Researcher: The target is the RNA-binding protein Hfq from Microvirga, with this sequence: MSAQSPATIQDVFLKHLRDNKLDVTMFLVNGIKLQGQVRQFVDFTVLLVQGSGTQVVYKHAISAINPAEPI

The starting design is an 81-residue minibinder: GVIRVKAKAKVIKLPGDSLAQVLIRLPSGREYNMFFFFKDEEERRNPRKVLRRRRKKVVRMILGGEEVEVEVEIEEEEEEN

Structure prediction before any mutation:
Amino acid sequence: MSAQSPATIQDVFLKHLRDNKLDVTMFLVNGIKLQGQVRQFVDFTVLLVQGSGTQVVYKHAISAINPAEPI
Amino acid sequence: GVIRVKAKAKVIKLPGDSLAQVLIRLPSGREYNMFFFFKDEEERRNPRKVLRRRRKKVVRMILGGEEVEVEVEIEEEEEEN
């Protein structure tokens, strides 16, 4: 049994991206741009999968997201 | 040159957490459906402290090979508190 926290809008959006396997471009606050699909996310990190690689991204580092397809 | 875009967003709001949906249109005619996150950890912990605010975020990004500076503005209304 986990503690119930209010869902963040970021988590709701990440869940949508993950569940629909949408290709996204993720813009980080430090200017880095990442492309891939959200495979999983936890309390403060997101697993982004692109081809041969997986990247761990901190949720607080995400500035903006551009889905490849209209939502 | 840097392309400058000022946009007002469609906002989905939870306490301390806002998602701003912006359609960015470049002079080239290209459009990007961009989602920006606005966070306020103090509001999340203490929703009653937050008053009505305009919040701005300026983000530089490269879109379609162009350097773009996007100014995103939202207005948060706390009428329910």

Where do they meet?

Modeller: The binder's third strand pairs with the target's strand at Ile65. Nearby, the target offers Ile9, Gln10 and Phe13 on a helix, and Phe27 and Ala64 on its sheet. All structures and binding changes here are computed predictions, not measurements.

Researcher: The first trial is N33L/F36M, on that third strand. Binder Asn33 hydrogen-bonds through its backbone to target Asn66, and binder Phe36 rests on target Ala64. Is the variant predicted to outperform the start?

Modeller: No, it is predicted to do far worse, and it has no reliable placement on the target. Leucine can make the same backbone bond, so losing the aromatic ring may matter, but the mutations aren't separated.

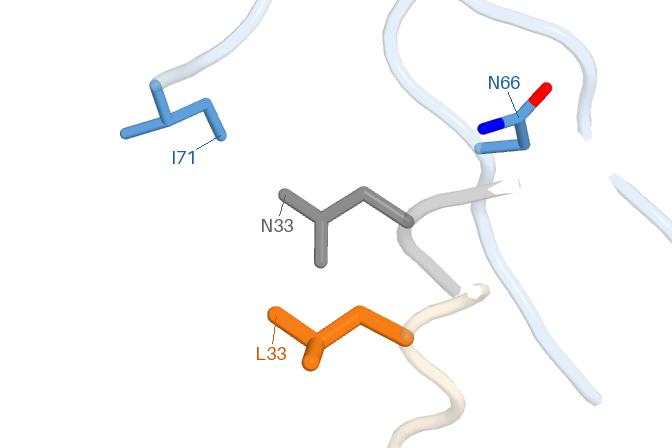
N33L laid onto the earlier pose near target Asn66 and Ile71, with the old side chain gray, the new one orange and target residues blue. Only one of the repeated predictions is pictured each time, with dashes for its possible hydrogen bonds; a bond that most other predictions lack is treated as absent in the text.

Researcher: What happens with L14V/F36M/K39H? Besides the Phe36 contact, binder Leu14 lies against target Thr8 and Ile9, and binder Lys39 grazes target Gln10.

Modeller: Predicted binding deteriorates sharply, and no dependable pose emerges. F36M is common to both trials, which casts suspicion on it without clearing the other mutations.

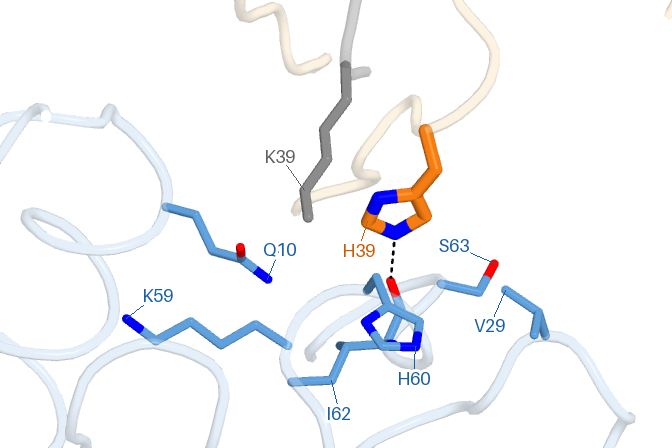
K39H near target Gln10, Lys59 and His60.

Researcher: Does D17W/F36V give better affinity? It replaces Phe36 again, along with the binder's loop residue Asp17, which touches target Thr8 and Ile9 and hydrogen-bonds to the latter's backbone.

Modeller: No, predicted affinity is much poorer, with the binder's position uncertain. Tryptophan cannot accept a hydrogen bond as aspartate does, and valine reaches less far than phenylalanine. Either could contribute.

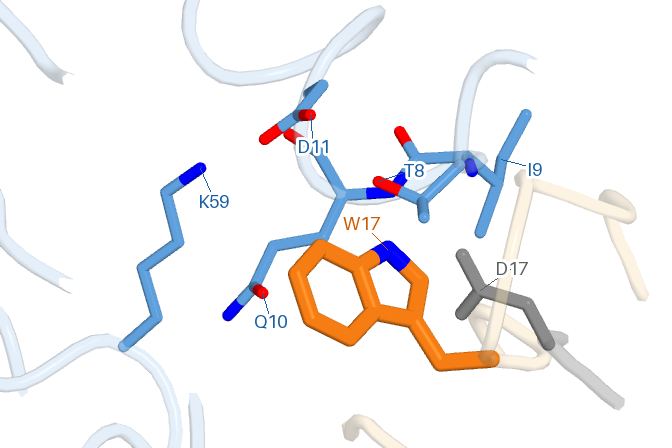
D17W laid onto the earlier pose, beside target Thr8, Ile9 and Gln10.

Researcher: Suppose I order R4V/P15Y/K49R. Arg4 and Pro15 on the binder's first strand and Lys49 on its second helix have no steady target contact. Should it bind better or worse?

Modeller: Better, by prediction, so it becomes the current lead. Binder Tyr15 meets target Ile9, while Val4 and Arg49 make no lasting contact. The pose shifts: binder Ile12 and Leu14 leave the target, and the backbones of binder Ser18 and Phe38 hydrogen-bond to target Gln10. The tyrosine ring may help reseat the binder, though its effect isn't isolated.

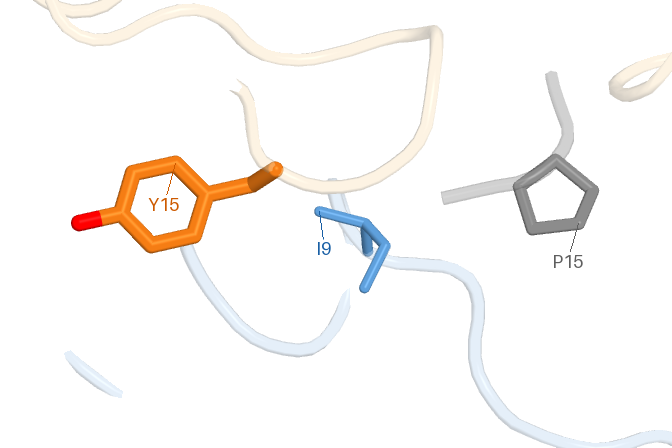
P15Y beside target Ile9, with the old binder laid onto the new pose.

Researcher: In I3R/N33Q/R54L, binder Ile3 and Arg54 have no steady contact, while Asn33 has its backbone bond to target Asn66. Is it fair to expect this to beat the current lead?

Modeller: No, it underperforms in the prediction. Binder Gln33 keeps the bond and reaches target Pro70. In a shifted pose, binder Arg53 bonds to target Ser63, but binder Ser18 loses target Gln10 and binder Met34 loses target Asn66. Those losses may outweigh the gains.

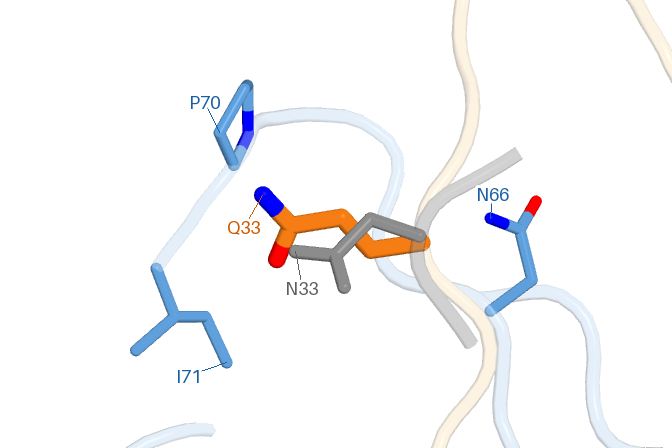
N33Q with target Asn66, Pro70 and Ile71.

Researcher: How does binding respond to Y32W/F36Y? On the binder's third strand, Tyr32 only brushes target Asn66, and Phe36 covers target Ala64.

Modeller: It is expected to fall steeply. Both new rings keep those contacts, but binder Met61 comes off target Phe27. The added bulk may disturb neighbouring packing, though the contacts hardly explain so large a drop.

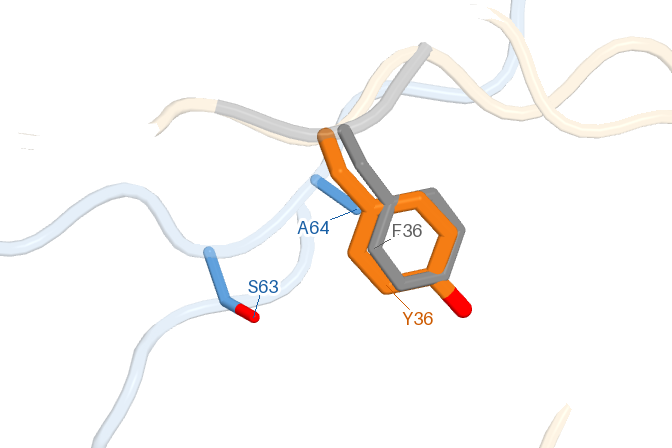
F36Y beside target Ser63 and Ala64.

Researcher: Does L19K/F38Y raise affinity? Leu19, on the binder's second strand, sits against target Ile9 and Phe13, and the binder's loop residue Phe38 has its backbone bond to target Gln10.

Modeller: No, modelled affinity is far lower, and there is no trustworthy pose. Tyrosine could keep a backbone bond, so I suspect the lysine, whose charge would be costly to bury on a hydrophobic patch.

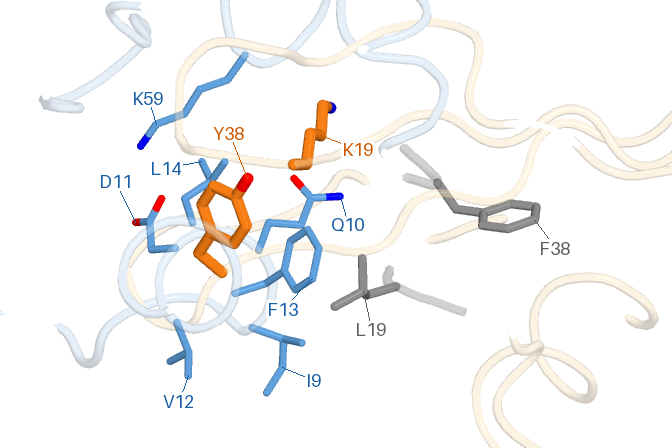
L19K/F38Y laid onto the earlier pose, near target Ile9, Gln10 and Phe13.

Researcher: Would L19F/L63V be a better or worse one to order? It changes that same leucine and Leu63, which in the starting design meets target Phe27 from the binder's second helix.

Modeller: Much worse in predicted binding, with no clear docking position. Both replacements are hydrophobic, so shape may be the issue: a ring could crowd position 19, or valine could fall short at 63.

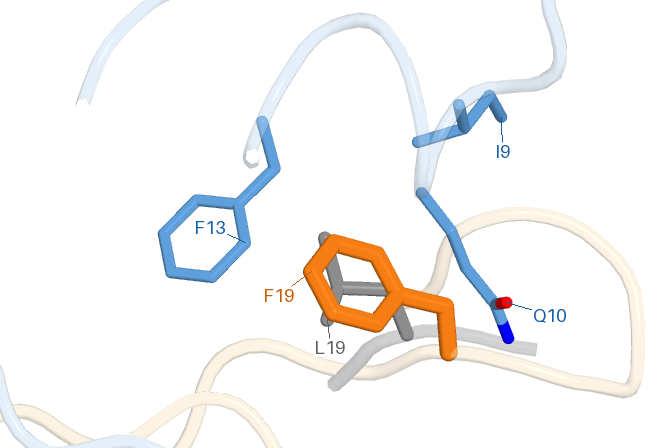
L19F with target Ile9, Gln10 and Phe13.

Researcher: R44A/R48E replaces arginines on the binder's first and second helices, neither in steady contact with the target. Does it outperform the current lead?

Modeller: Yes, it is predicted to, and both mutations carry forward. Neither new residue engages the target, but binder Ser18 gains contact with target Ile9, and binder Leu19 with target Gln10. Less charge repulsion might steady these arginine-rich helices, an indirect effect the contacts can't establish.

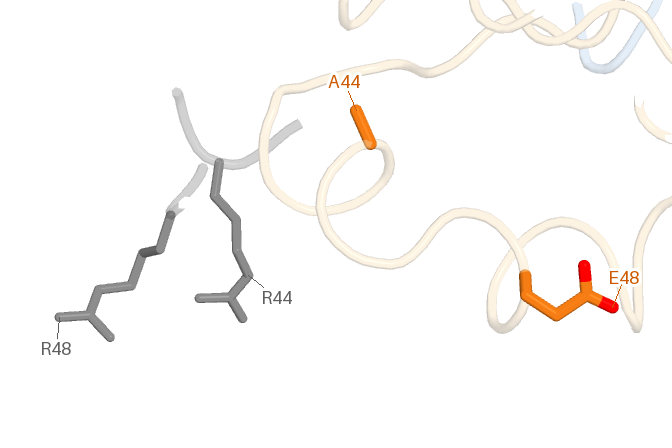
R44A/R48E with the old binder laid onto the new pose and no target residue close enough to draw.

Researcher: What happens with F35Y/F38A? Binder Phe35 nestles among target Phe13, Pro67 and Ile71 and pairs backbones with Ile65. Binder Phe38 bonds to target Gln10.

Modeller: Computed binding deteriorates badly, leaving the pose unresolved. A hydroxyl may be unwelcome in that nonpolar pocket, or alanine may leave the binder's loop less supported.

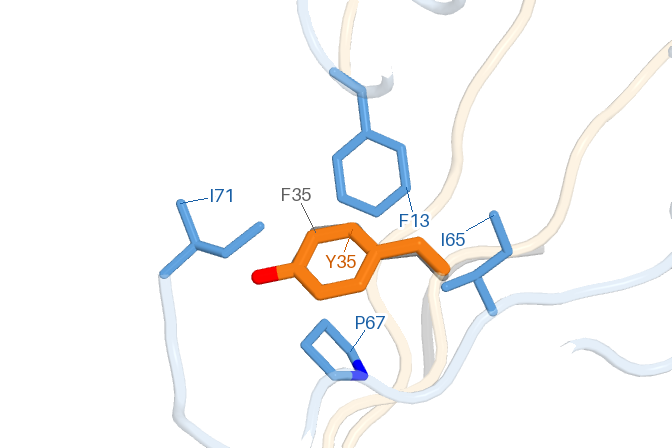
F35Y among target Phe13, Ile65, Pro67 and Ile71.

Researcher: Does F35M/F37W improve affinity? Along with that pocket residue, it changes binder Phe37, which contacts target Gln10, Phe13, Ile62 and Ile65 and pairs backbones with Ser63.

Modeller: No, predicted affinity is far poorer. Binder Trp37 adds hydrogen bonds to target Gln10 and the Lys59 backbone, while binder Met35 loses target Pro67. Extra contacts may not make up for a less well filled pocket, or the tryptophan may itself fit awkwardly.

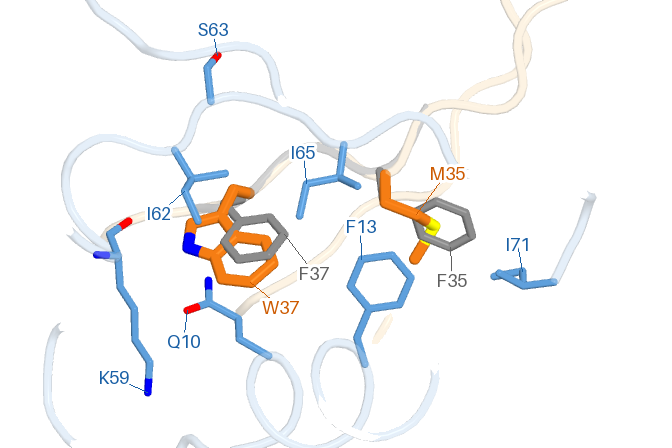
F35M/F37W with target Gln10, Phe13, Lys59 and Ile65.

Researcher: I'm considering F38H/K57E. Binder Phe38 has its bond to target Gln10, and Lys57, on the binder's second helix, hydrogen-bonds to the backbone of target Val29. Better or worse?

Modeller: Worse, with a large predicted drop. Binder His38 keeps the backbone bond, but Glu57 loses touch with the target, and binder Ser18, Leu19 and Met61 shed some packing. Glutamate cannot donate a hydrogen bond to a backbone carbonyl as lysine can, which plausibly contributes.

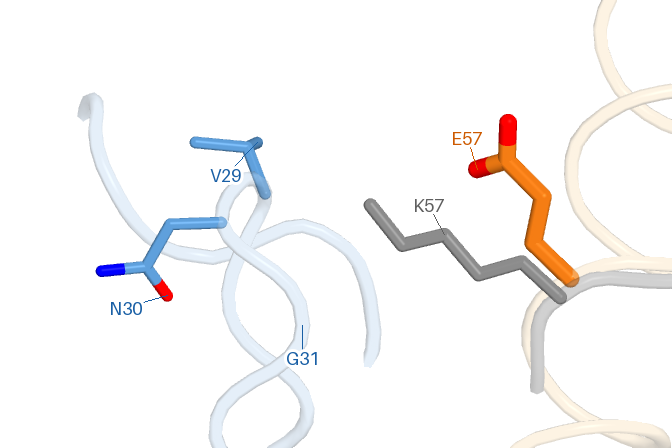
K57E near target Val29, Asn30 and Gly31.

Researcher: Is S18D/M34V an advance on the current lead? Binder Ser18 touches target Pro6, Ile9 and Gln10, bonding to Pro6 and Gln10. Binder Met34 spans target Phe27, Ala64 and Asn66.

Modeller: No, predicted performance is on par, so neither mutation is kept. Binder Asp18 bonds to the backbone of target Ile9 in place of Pro6. Binder Val34 only skims the target strand, while binder Phe37 gains target Leu14. Gains and losses may cancel.

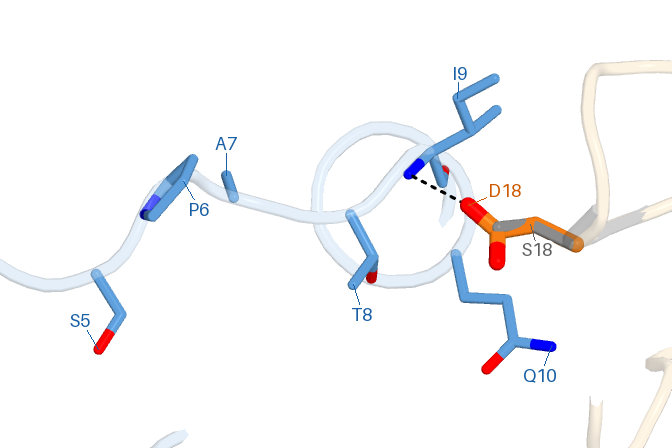
S18D beside target Pro6, Ile9 and Gln10.

Researcher: What does F35L/F36L do to binding? It removes the binder's rings from the target's Phe13 pocket and from over its Ala64.

Modeller: Binding is predicted to weaken greatly, and no convincing complex forms. Leucine is still hydrophobic, which suggests that one or both positions need a ring's size and flatness.

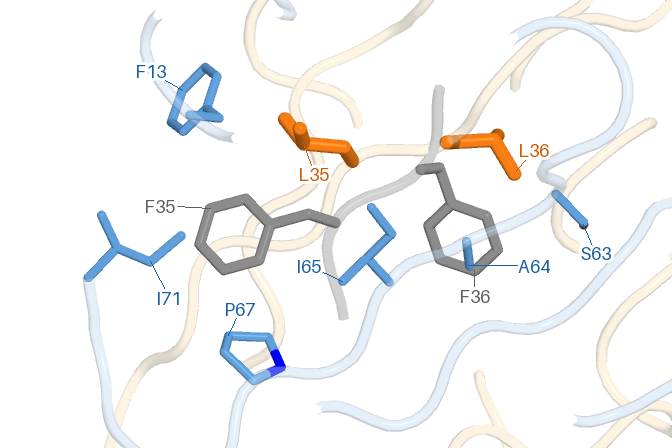
F35L/F36L with target Phe13, Ala64, Pro67 and Ile71.

Researcher: Does L19I/R55I give better affinity? Binder Leu19 now touches target Ile9, Gln10 and Phe13, while Arg55 on the binder's second helix has no steady contact.

Modeller: Yes, predicted affinity is better, and this becomes the current lead. Binder Ile19 keeps target Gln10 and Phe13 but drops Ile9, and binder Ile55 stays off the interface, so contacts don't explain the gain. Isoleucine favors strands and avoids lysine's charge and phenylalanine's bulk, but removing another arginine could matter as much.

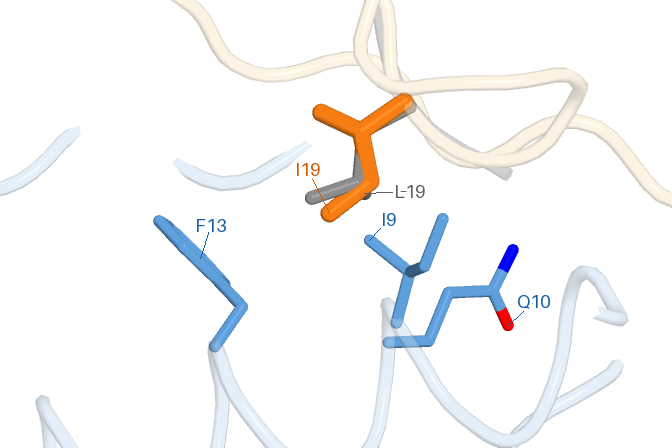
L19I with target Ile9, Gln10 and Phe13.

Researcher: If I order F35L/K39F, should I expect better or worse binding? Binder Phe35 fills its pocket, and the binder's loop residue Lys39 now has no steady contact.

Modeller: Far worse, as modelled. Binder Leu35 keeps the strand pairing and target Pro67 but loses Phe13 and Ile71. Binder Phe37 also loses target Phe13. Binder Phe39 reaches target Gln10, Lys59 and His60, which apparently cannot offset the thinner central packing.

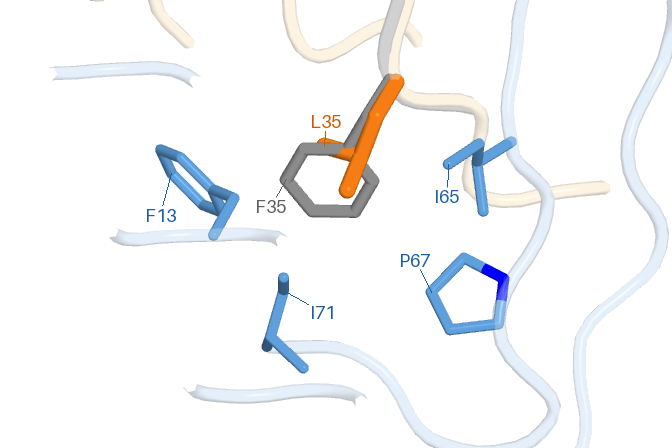
F35L among target Phe13, Ile65, Pro67 and Ile71.

Researcher: M34K/F35D changes the binder residues lying on target Phe27 and Phe13, respectively. Does it outperform the current lead?

Modeller: No, it is predicted to fall far short, and its placement is uncertain. Burying charges against these nonpolar surfaces would probably strip away their water without supplying partners.

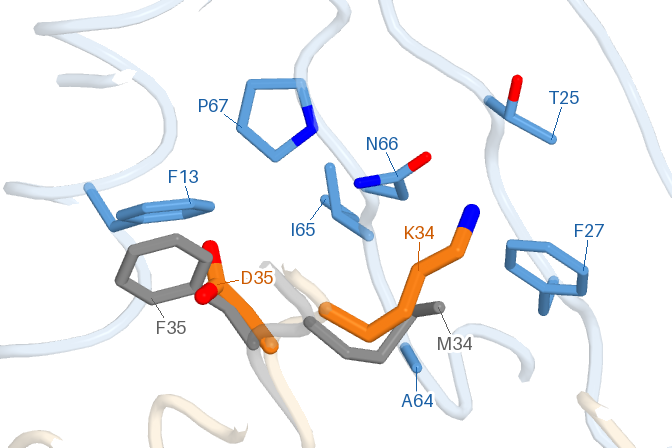
M34K/F35D laid onto the earlier pose, near target Phe13, Phe27 and Pro67.

Researcher: What happens with D17N/N33Q? Binder Asp17 now just grazes target Pro6, and binder Asn33 retains its backbone bond to target Asn66.

Modeller: Predicted binding deteriorates markedly. Binder Asn17 touches target Thr8, and binder Gln33 adds target Pro70 and a bond to the Ile71 backbone. However, binder Ser18, Ile19 and Met34 lose target Ile9, Gln10 and Ala64, respectively. As in the earlier N33Q trial, the longer reach may cost packing elsewhere.

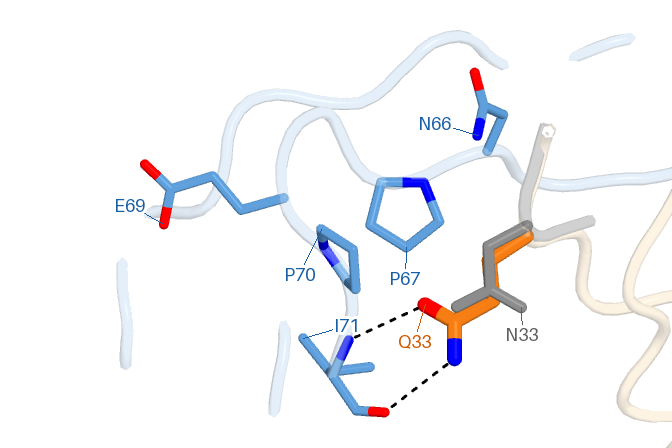
N33Q with target Asn66, Pro70 and Ile71.

Researcher: Which design comes out best overall?

Modeller: The one carrying R4V/P15Y/L19I/R44A/R48E/K49R/R55I, which has a confidently modelled interface and is predicted to bind far better than the start: GVIVVKAKAKVIKLYGDSIAQVLIRLPSGREYNMFFFFKDEEEARNPERVLRRRIKKVVRMILGGEEVEVEVEIEEEEEEN

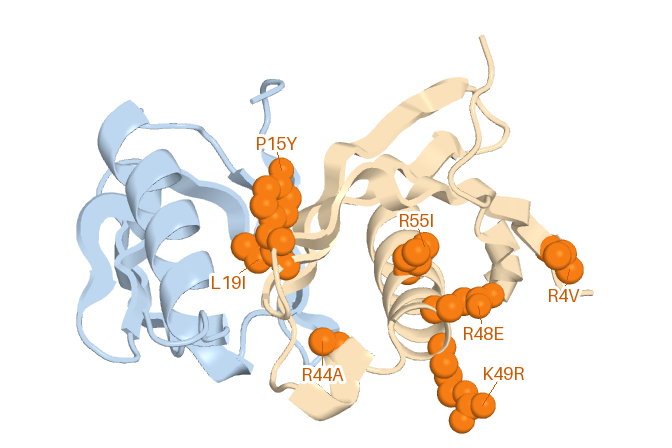
The whole final complex, with the target pale blue, the binder pale orange and side chains that differ from the start as orange spheres.

Researcher: So what does this target want from a binder?

Modeller: The predictions favor a strand that pairs with target Ser63 and Ile65 and carries three phenylalanines. Binder Phe35 fills the target's Phe13, Pro67 and Ile71 pocket, binder Phe36 covers target Ala64, and binder Phe37 lies between the target's helix and strand. Every variant altering one of them fares far worse, though always with another mutation alongside.

Around that core, they favor an aliphatic residue such as isoleucine at binder position 19, backbone bonds from 18 and 38 to target Gln10, and a donor such as lysine at 57. Binder Met34, Val58, Met61 and Ile62 give hydrophobic cover to target Phe27, although valine at 34 is tolerated alongside S18D. The predicted gains come with peripheral changes, including tyrosine at 15 and fewer arginines.

The predictions argue against charges at binder positions 19, 34 and 35, a ring at 19, glutamate at 57 and glutamine at 33, and against trading central packing for extra contacts at the rim.